Scientist: The target is cytidine deaminase: MAETEPAETASDEELLELARAARTGAYAPYSSFRVGAALGTADGRVFTGANVENASMPAGVCAERVAVPQAIMAGATELMVIAVAGDGDGPCLPCGICRQVLYEFSPALRVLATGVSGATAEFVLEHDLLPNAFGPADLR

The starting antibody Fv is: VH: EVQLQESGPSLVKPSQTLSLTCSVTGDSVSSKSNSWIRKFPGNKLEYMGYINKGGFTFYHPSLKSRISITRDTSKNQYYLQLNSVTTEDTATYYCARISFDYWGQGTSVTVSS VL: DIVLTQSPATLSVTPGDSVSLSCRASQSTLRQLHWYQQKSHESPRLLIKYAILRVSGIPSRFSGSGSGTDFTLSINSVETEDFGMYFCQQIQNDPTTFGGGTKLEIK

Predicted structure:
């Protein structure tokens, strides 16, 4: 049940543009590589994030891992599409940790990846990015 | 092209029930969520509620005790019923698919003795 | 409910002026904020989604900015067809709510 605006998921183009805009919020003094993410939920909301690096690199947080908790805490229960935009020339794919975090909530999630060239690639998480993944069903 | 059109009475007496119809053309009434919004004198907008694809409804808490939103797929229409109206319910009523920016023309309803 | 306060209530300008309309939320809406225009005798028209995304077909003189609680709609070089009411809407929390509006009128 939706507790918010009864809407359709934001369009792919809207998500890509919001992901690009989100990069400006990154804290990336060590790599100088910014990543933005825009996560569209079924109720039409969009949750954005940007990477926040840390001098202890394992403590850094990817853009996707900034966006997902905001959606969950807001009660947006159905994650539909995430766009990821990096500072590299080509599509910026989620890292392995982010793929697992996304899988926890939406194995069928569509992932849109882009870079500064504007080239865009689309994936289905459980099929293309994390096949045969360990997930909640494995802990029953 | 999707079009929405409100119809119903322009004058309703206090304590009566306001009943409005939204006729949808160009798409099925059940393919998207459909909303009712009203604009009061003085230009204040209030979101009243919706009925979603599956038939589930949401109502603004201030209206919950007296509002009902329903639909009829065979007529491709959805409806607003607002019970026990007062002069404070005087407004222009819109049916809308807000997420797609499809709005009806609006229908003016006056609640007066 | 999240209260949206728009200011100024009325803004009188000459065509060609550039203006900024404010919307302030009582609590954070992240970027879950939309802007609408409503001209006399017309239905609302969506201008900006998610605080910053101009809807297809909206002239480039319209732009949105802000996040959290403070949002701005900017109109560069107002044209005569731009006069009317402007509303912000938050979709962060149920119920969705609208601001009280800013009337843009000819000086």
């Amino acid at each position: 049940m939706a507790e918010t605006e009864p809407a359709e998921t934001a369009s792919d183009e809207e998500l890509l543009e919001l992901a690009r805009a989100a990069r400006t919020g990154a804290y990336a003094p060590y790599s100088s590589f910014r990543v933005g993410a825009a996560l569209g939920t079924a109720d039409g909301r969009v949750f954005t994030g940007a990477n926040v690096e840390n001098a202890s690199m394992p403590a850094g947080v990817c853009a996707e891992r900034v966006a997902v908790p905001q959606a969950i805490m807001a009660g947006a229960t159905e994650l539909m599409v995430i766009a990821v935009a990096g500072d590299g020339d080509g599509p910026c794919l989620p890292c392995g940790i982010c793929r697992q975090v996304l899988y926890e909530f939406s194995p069928a999630l569509r992932v849109l990846a882009t870079g500064v060239s504007g080239a865009t690639a689309e994936f289905v998480l459980e099929h293309d990015l994390l096949p045969n993944a360990f997930g909640p069903a494995d802990l029953r | 092209e999707v079009q929405l059109q409100e119809s119903g009475p322009s004058l309703v007496k206090p304590s009566q029930t306001l009943s409005l119809t939204c006729s949808v053309t160009g798409d099925s009434v059940s393919s998207k969520s459909n909303s009712w919004i009203r604009k009061f004198p003085g230009n204040k907008l209030e979101y009243m509620g919706y009925i979603n694809k599956g038939g589930f409804t949401f109502y603004h808490p201030s209206l919950k005790s007296r509002i009902s939103i329903t639909r009829d797929t065979s007529k491709n229409q959805y409806y607003l019923q607002l019970n026990s109206v007062t002069t404070e319910d005087t407004a222009t009523y819109y049916c809308a698919r807000i997420s797609f920016d499809y709005w009806g023309q609006g229908t003016s309803v006056t609640v007066s003795s | 409910d999240i209260v949206l306060t728009q200011s100024p209530a009325t803004l009188s300008v000459t065509p060609g002026d550039s203006v900024s309309l404010s919307c302030r939320a009582s609590q954070s809406t992240l970027r879950q904020l939309h802007w609408y225009q409503q001209k006399s005798h017309e239905s609302p028209r969506l201008l900006i989604k998610y605080a910053i995304l101009r809807v297809s077909g909206i002239p480039s003189r319209f732009s949105g900015s802000g996040s959290g609680t403070d949002f701005t709609l900017s109109i560069n070089s107002v044209e005569t067809e731009d006069f009317g009411m402007y509303f912000c809407q938050q979709i962060q929390n149920d119920p969705t709510t609208f601001g009280g509006g800013t009337k843009l009128e000819i000086k």

Colleague: All the structures and binding effects we discuss are computed predictions, not laboratory measurements.

Scientist: Numbering each chain sequentially, light Gln32 rests against target Arg45 and hydrogen-bonds to the backbone of target Val46. Would you estimate that light Q32N improves, impairs or maintains binding?

Colleague: It likely improves it greatly, making this variant the current lead. Asn32 keeps both contacts, while light Tyr50 stops touching target Arg45. The shorter amide may fit this strand more snugly, though the contacts alone don't explain the gain.

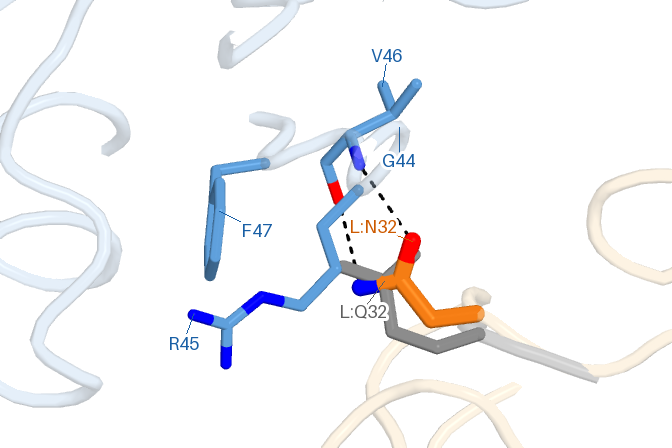
Light Q32N is shown with the old side chain gray, the new one orange, and target Gly44 to Phe47 blue. Here and below, any dashes link polar atoms that lie close in one sampled model; a bond that most other predictions lack is treated as absent in the text.

Scientist: Heavy Lys53 and Ser99 have no stable target contact in the current lead. Assume heavy K53N and S99E are introduced. Is binding predicted to drop?

Colleague: Yes, sharply, and no reliable pose emerges. Removing a positive charge and adding a negative one may repel the target's acidic N-terminal stretch.

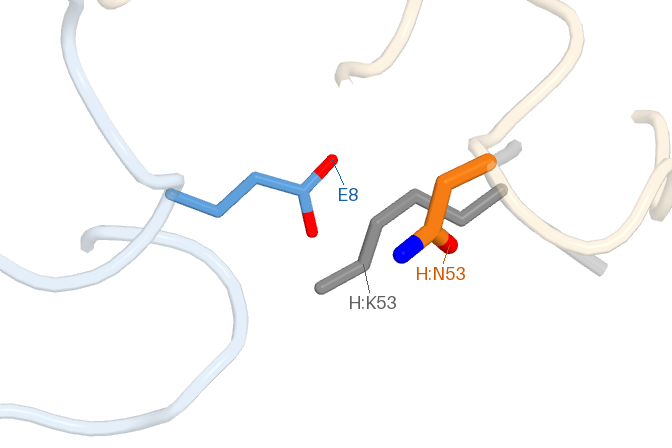
Heavy K53N is overlaid on the earlier pose near target Glu8.

Scientist: Light Leu30 touches target Phe47. Light Tyr50 lies against target Ala10, Leu18, Gly44 and Val46, hydrogen-bonding to the Gly44 backbone. Suppose light L30K and Y50W are present. Is this a poorer binder?

Colleague: Yes, a much poorer one is predicted, with no clear placement. Lysine may suit the aromatic neighbor poorly, or tryptophan may crowd its site; their effects can't be separated.

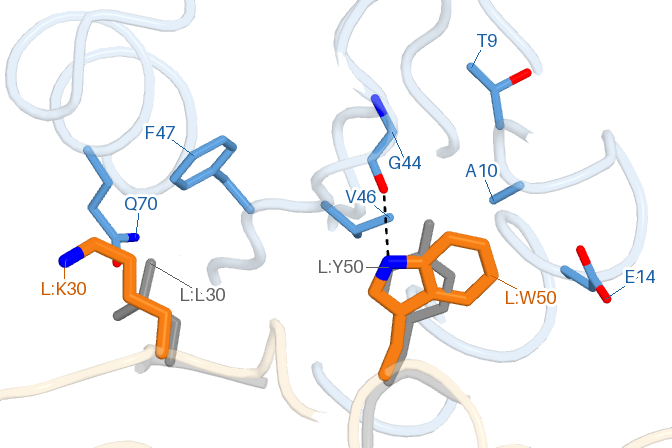
Light Y50W and L30K appear with target Ala10, Gly44, Val46 and Phe47.

Scientist: Does the antibody bind better with light Y50E alone, replacing that same tyrosine?

Colleague: No, it's predicted to bind far worse, and its position is uncertain. Glutamate probably gives up the ring's nonpolar packing while bringing negative charge near target Glu14.

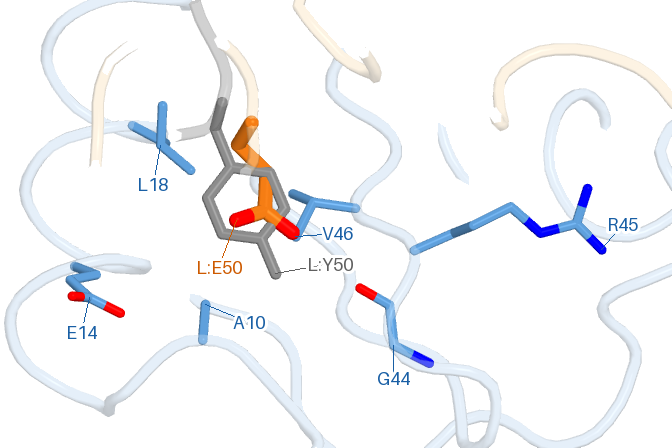
Light Y50E appears with target Ala10, Glu14, Leu18 and Val46.

Scientist: Heavy Lys32 only grazes target Glu8, and heavy Tyr50 has no lasting contact. Would heavy K32R and Y50N disrupt binding?

Colleague: No, they enhance predicted binding, and both join the current lead. Arg32 forms a salt bridge with target Glu8, and Asn50 hydrogen-bonds to the backbone of target Thr4. That threonine also gains packing from heavy Phe58 and a hydrogen bond from light Asp94, while heavy Phe100 meets target Glu8. Together, the mutations seem to secure the target's N-terminal loop.

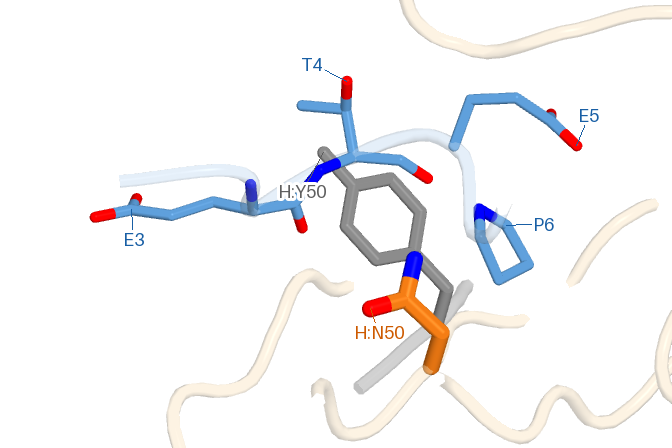
Heavy Y50N appears beside target Glu3 to Pro6.

Scientist: Heavy Phe100 now touches target Glu8, and light Leu30 still touches target Phe47. What's your estimate for heavy F100W with light L30V?

Colleague: They likely maintain binding, so the current lead stands. Val30 still reaches target Phe47, while Trp100 has no consistent contact. A smaller hydrophobe appears adequate at light 30, and the heavy Phe100 contact may contribute little.

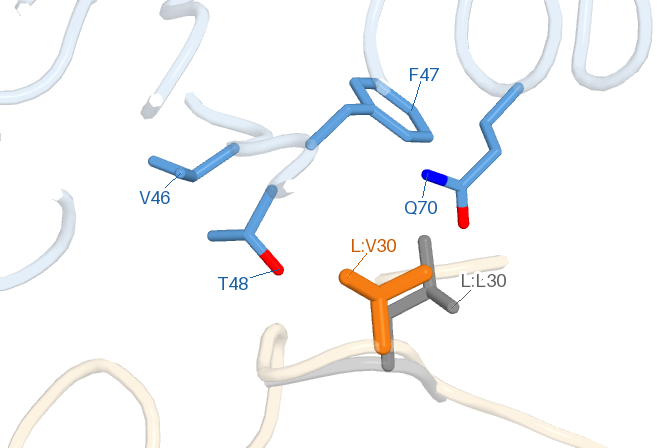
Light L30V appears with target Val46, Phe47, Thr48 and Gln70.

Scientist: Assume heavy F100Y and light N32D, altering the ring against target Glu8 and the amide against target Arg45 and Val46. Is binding predicted to drop?

Colleague: Yes, steeply, leaving no trustworthy pose. Aspartate looks attractive beside an arginine, but its side chain can't donate a hydrogen bond to a backbone carbonyl. That may be the cost, though the new tyrosine could contribute.

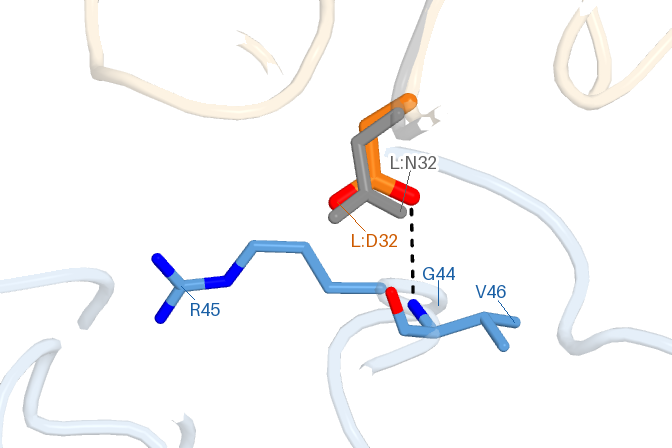
Light N32D appears beside target Gly44, Arg45 and Val46.

Scientist: Heavy Ser99 sits against target Ala7 in the current lead. Suppose heavy S99Q is present. Does that make a poorer binder?

Colleague: No, it's predicted to be about as good, and the mutation isn't kept. Gln99 touches target Ala7 and Glu8 and hydrogen-bonds to the latter's backbone. Desolvating and ordering a longer side chain may cancel that benefit.

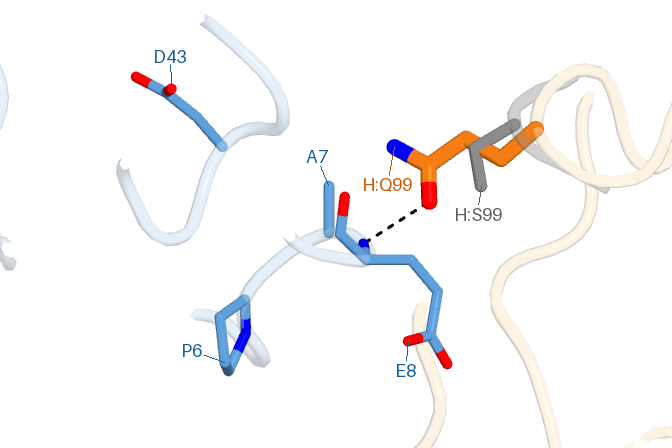
Heavy S99Q appears with target Pro6, Ala7, Glu8 and Asp43.

Scientist: Heavy Phe56 has no regular partner, while light Tyr50 contacts target Ala10, Leu18, Val46 and the Gly44 backbone. Is binding better with heavy F56D and light Y50R?

Colleague: No, it's predicted to be far worse, without a dependable pose. Despite nearby acidic residues, arginine probably can't replace the ring on this nonpolar patch. The added aspartate may also hurt.

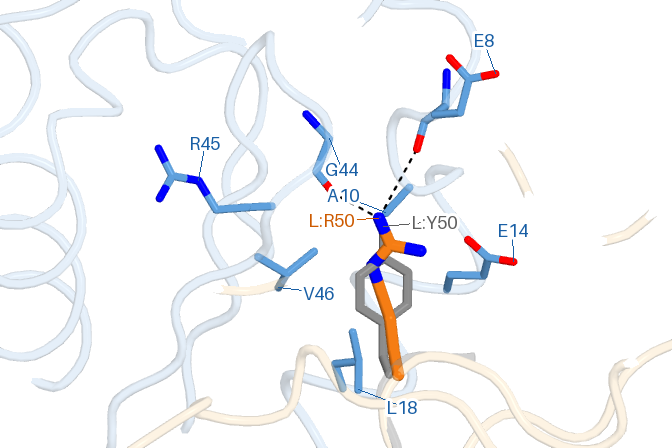
Light Y50R appears with target Glu8, Ala10, Glu14, Leu18 and Val46.

Scientist: Light Asn32 and Ile91 both lean on target Arg45, and the asparagine bonds to the target Val46 backbone. Would light N32H and I91V disrupt binding?

Colleague: Yes, severe disruption is predicted, and the pose is unresolved. Histidine may misalign the backbone bond, while valine may offer the arginine less support.

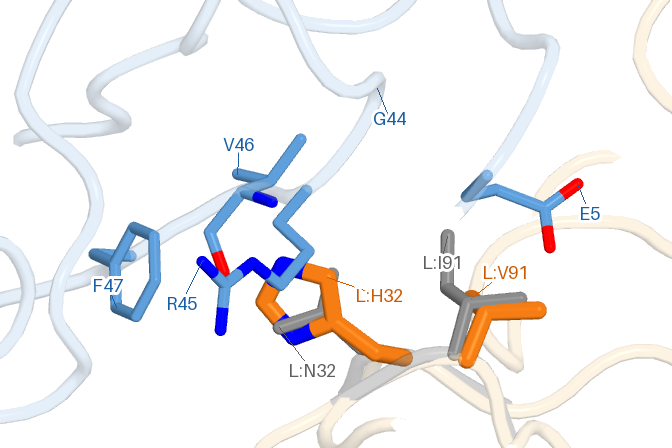
Light N32H and I91V are overlaid on the earlier pose near target Gly44 to Phe47.

Scientist: Estimate the effect of light L30D and N32W, replacing the leucine on target Phe47 and the asparagine on target Arg45 and Val46.

Colleague: They likely impair binding badly, and no convincing complex appears. A carboxylate is a poor partner for a phenyl ring, and tryptophan may be too bulky against the strand. Either could be responsible.

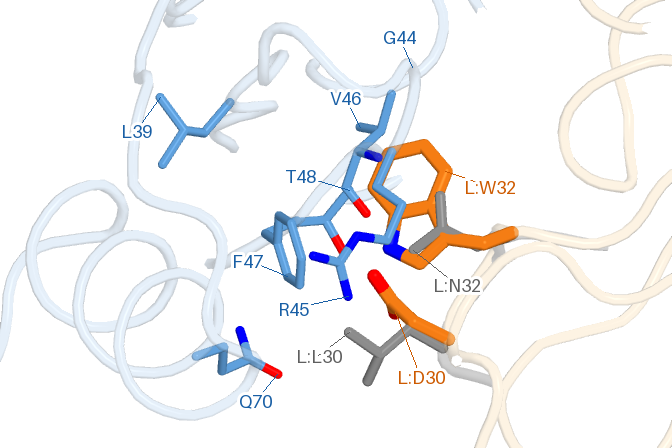
Light N32W and L30D are overlaid on the earlier pose near target Arg45, Val46 and Phe47.

Scientist: Assume heavy F56P, at a position without stable contact, accompanies light Y50W, at the ring touching target Ala10, Leu18, Val46 and the Gly44 backbone. Is binding predicted to drop?

Colleague: Yes, it's predicted to drop. Trp50 preserves those contacts and Pro56 gains none, but heavy Arg32 loses its bridge to target Glu8, and light Lys49 its packing against target Glu14. The larger ring may shift its neighbors, or proline may reshape its loop.

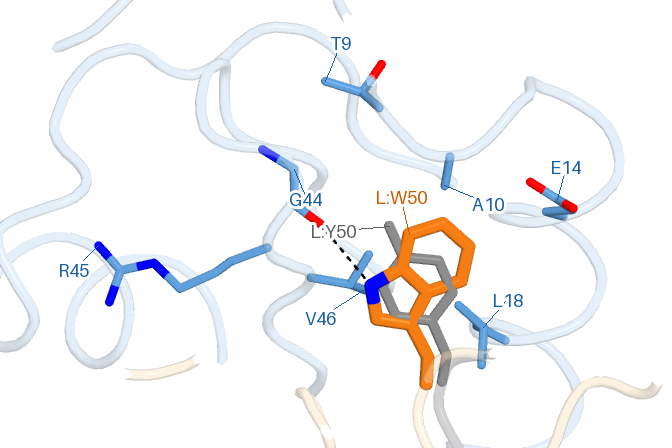
Light Y50W appears with target Ala10, Glu14, Leu18, Gly44 and Val46.

Scientist: Light Arg31 just brushes target Leu18, and light Gln92 hydrogen-bonds through its backbone to target Arg45. Suppose light R31F and Q92Y are present. Is the binder poorer?

Colleague: No, it's predicted to be better and becomes the current lead. Phe31 nestles against target Leu18, Ala21 and Thr48, while Tyr92 keeps the backbone bond and reaches target Phe47. Target Glu8 trades its salt bridge from heavy Arg32 to light Lys49, and light Asp94 releases target Thr4. The added nonpolar packing plausibly outweighs the losses.

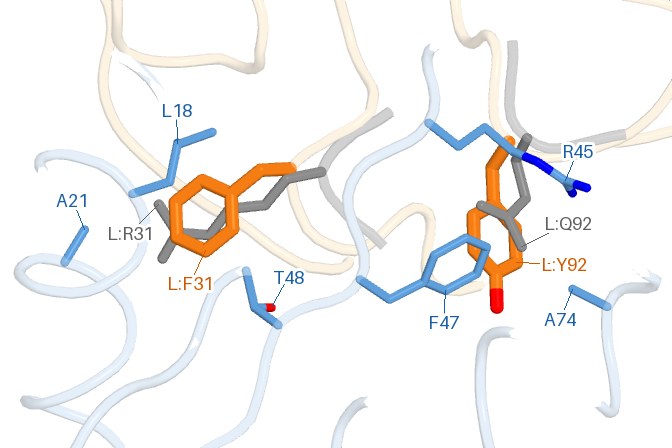
Light Q92Y and R31F appear with target Leu18, Ala21, Arg45, Phe47 and Thr48.

Scientist: Neither light Asn93 nor Asp94 now holds a steady contact. Would light N93T and D94L disrupt binding?

Colleague: No, they're expected to enhance it, and both are carried forward. Neither new residue settles against the target, and light Lys49 loses its bridge to target Glu8, so contacts don't explain the gain. Shedding negative charge might help against this acidic target.

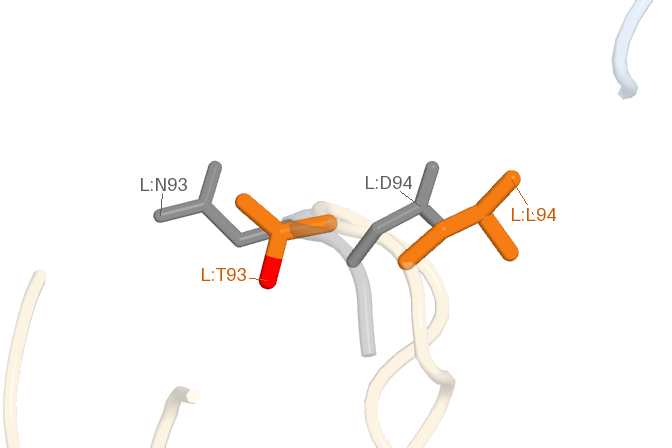
Light D94L and N93T are shown with no target residue close enough to draw.

Scientist: Heavy Gly54 makes a backbone hydrogen bond to target Glu3, and heavy Ile98 has no persistent contact. Is binding better with heavy G54K and I98R?

Colleague: No, it's predicted to be about the same, so neither is kept. Lys54 loses the bond, and Arg98 merely skims target Pro6 and Ala7. Neither added charge finds a salt bridge.

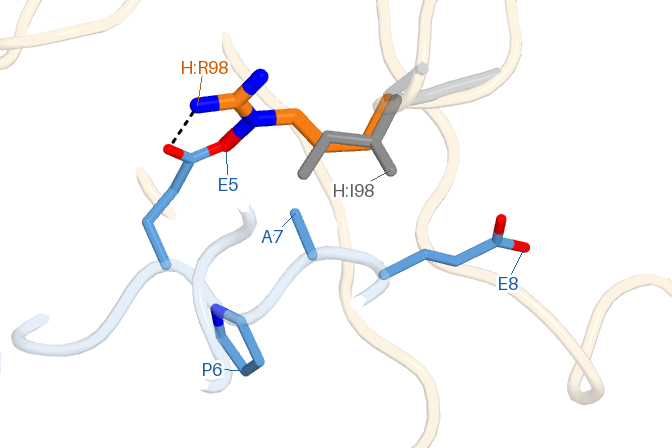
Heavy I98R appears beside target Glu5 to Glu8.

Scientist: Which design comes out best overall?

Colleague: The one with heavy K32R and Y50N plus light R31F, Q32N, Q92Y, N93T and D94L. It's predicted to bind far better than the start, with a confidently modelled interface: VH: EVQLQESGPSLVKPSQTLSLTCSVTGDSVSSRSNSWIRKFPGNKLEYMGNINKGGFTFYHPSLKSRISITRDTSKNQYYLQLNSVTTEDTATYYCARISFDYWGQGTSVTVSS VL: DIVLTQSPATLSVTPGDSVSLSCRASQSTLFNLHWYQQKSHESPRLLIKYAILRVSGIPSRFSGSGSGTDFTLSINSVETEDFGMYFCQQIYTLPTTFGGGTKLEIK

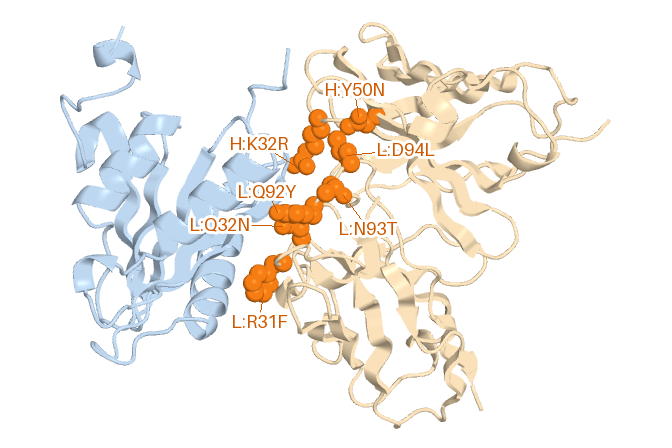
The final complex shows the target pale blue, the binder pale orange, and side chains that differ from the start as orange spheres.

Scientist: What does this target want from a binder?

Colleague: The predictions favor a light chain spanning the target's Glu14 to Ala21 helix and Gly44 to Thr48 strand. The clearest preferences are a small neutral amide at light 32 and tyrosine at light 50, both hydrogen-bonding to target backbone. Aromatics at light 31 and 92 help as a pair, and light 30 accommodates leucine or valine against target Phe47. Light Ile52 and Leu53 cover target Leu18, while light Lys49 pairs with target Glu14.

The heavy chain holds the target's N-terminal loop through Ser33, Lys53, Gly54 and Phe56. Arginine at heavy 32 with asparagine at heavy 50 is favored, as is neutral light Thr93 with Leu94, though none has a steady contact in the final model.

The predictions argue against charge at light 50. More tentatively, because those mutations come in pairs, they disfavor tryptophan there, charge at light 30, acidic or bulky residues at light 32, and more negative heavy-chain loops.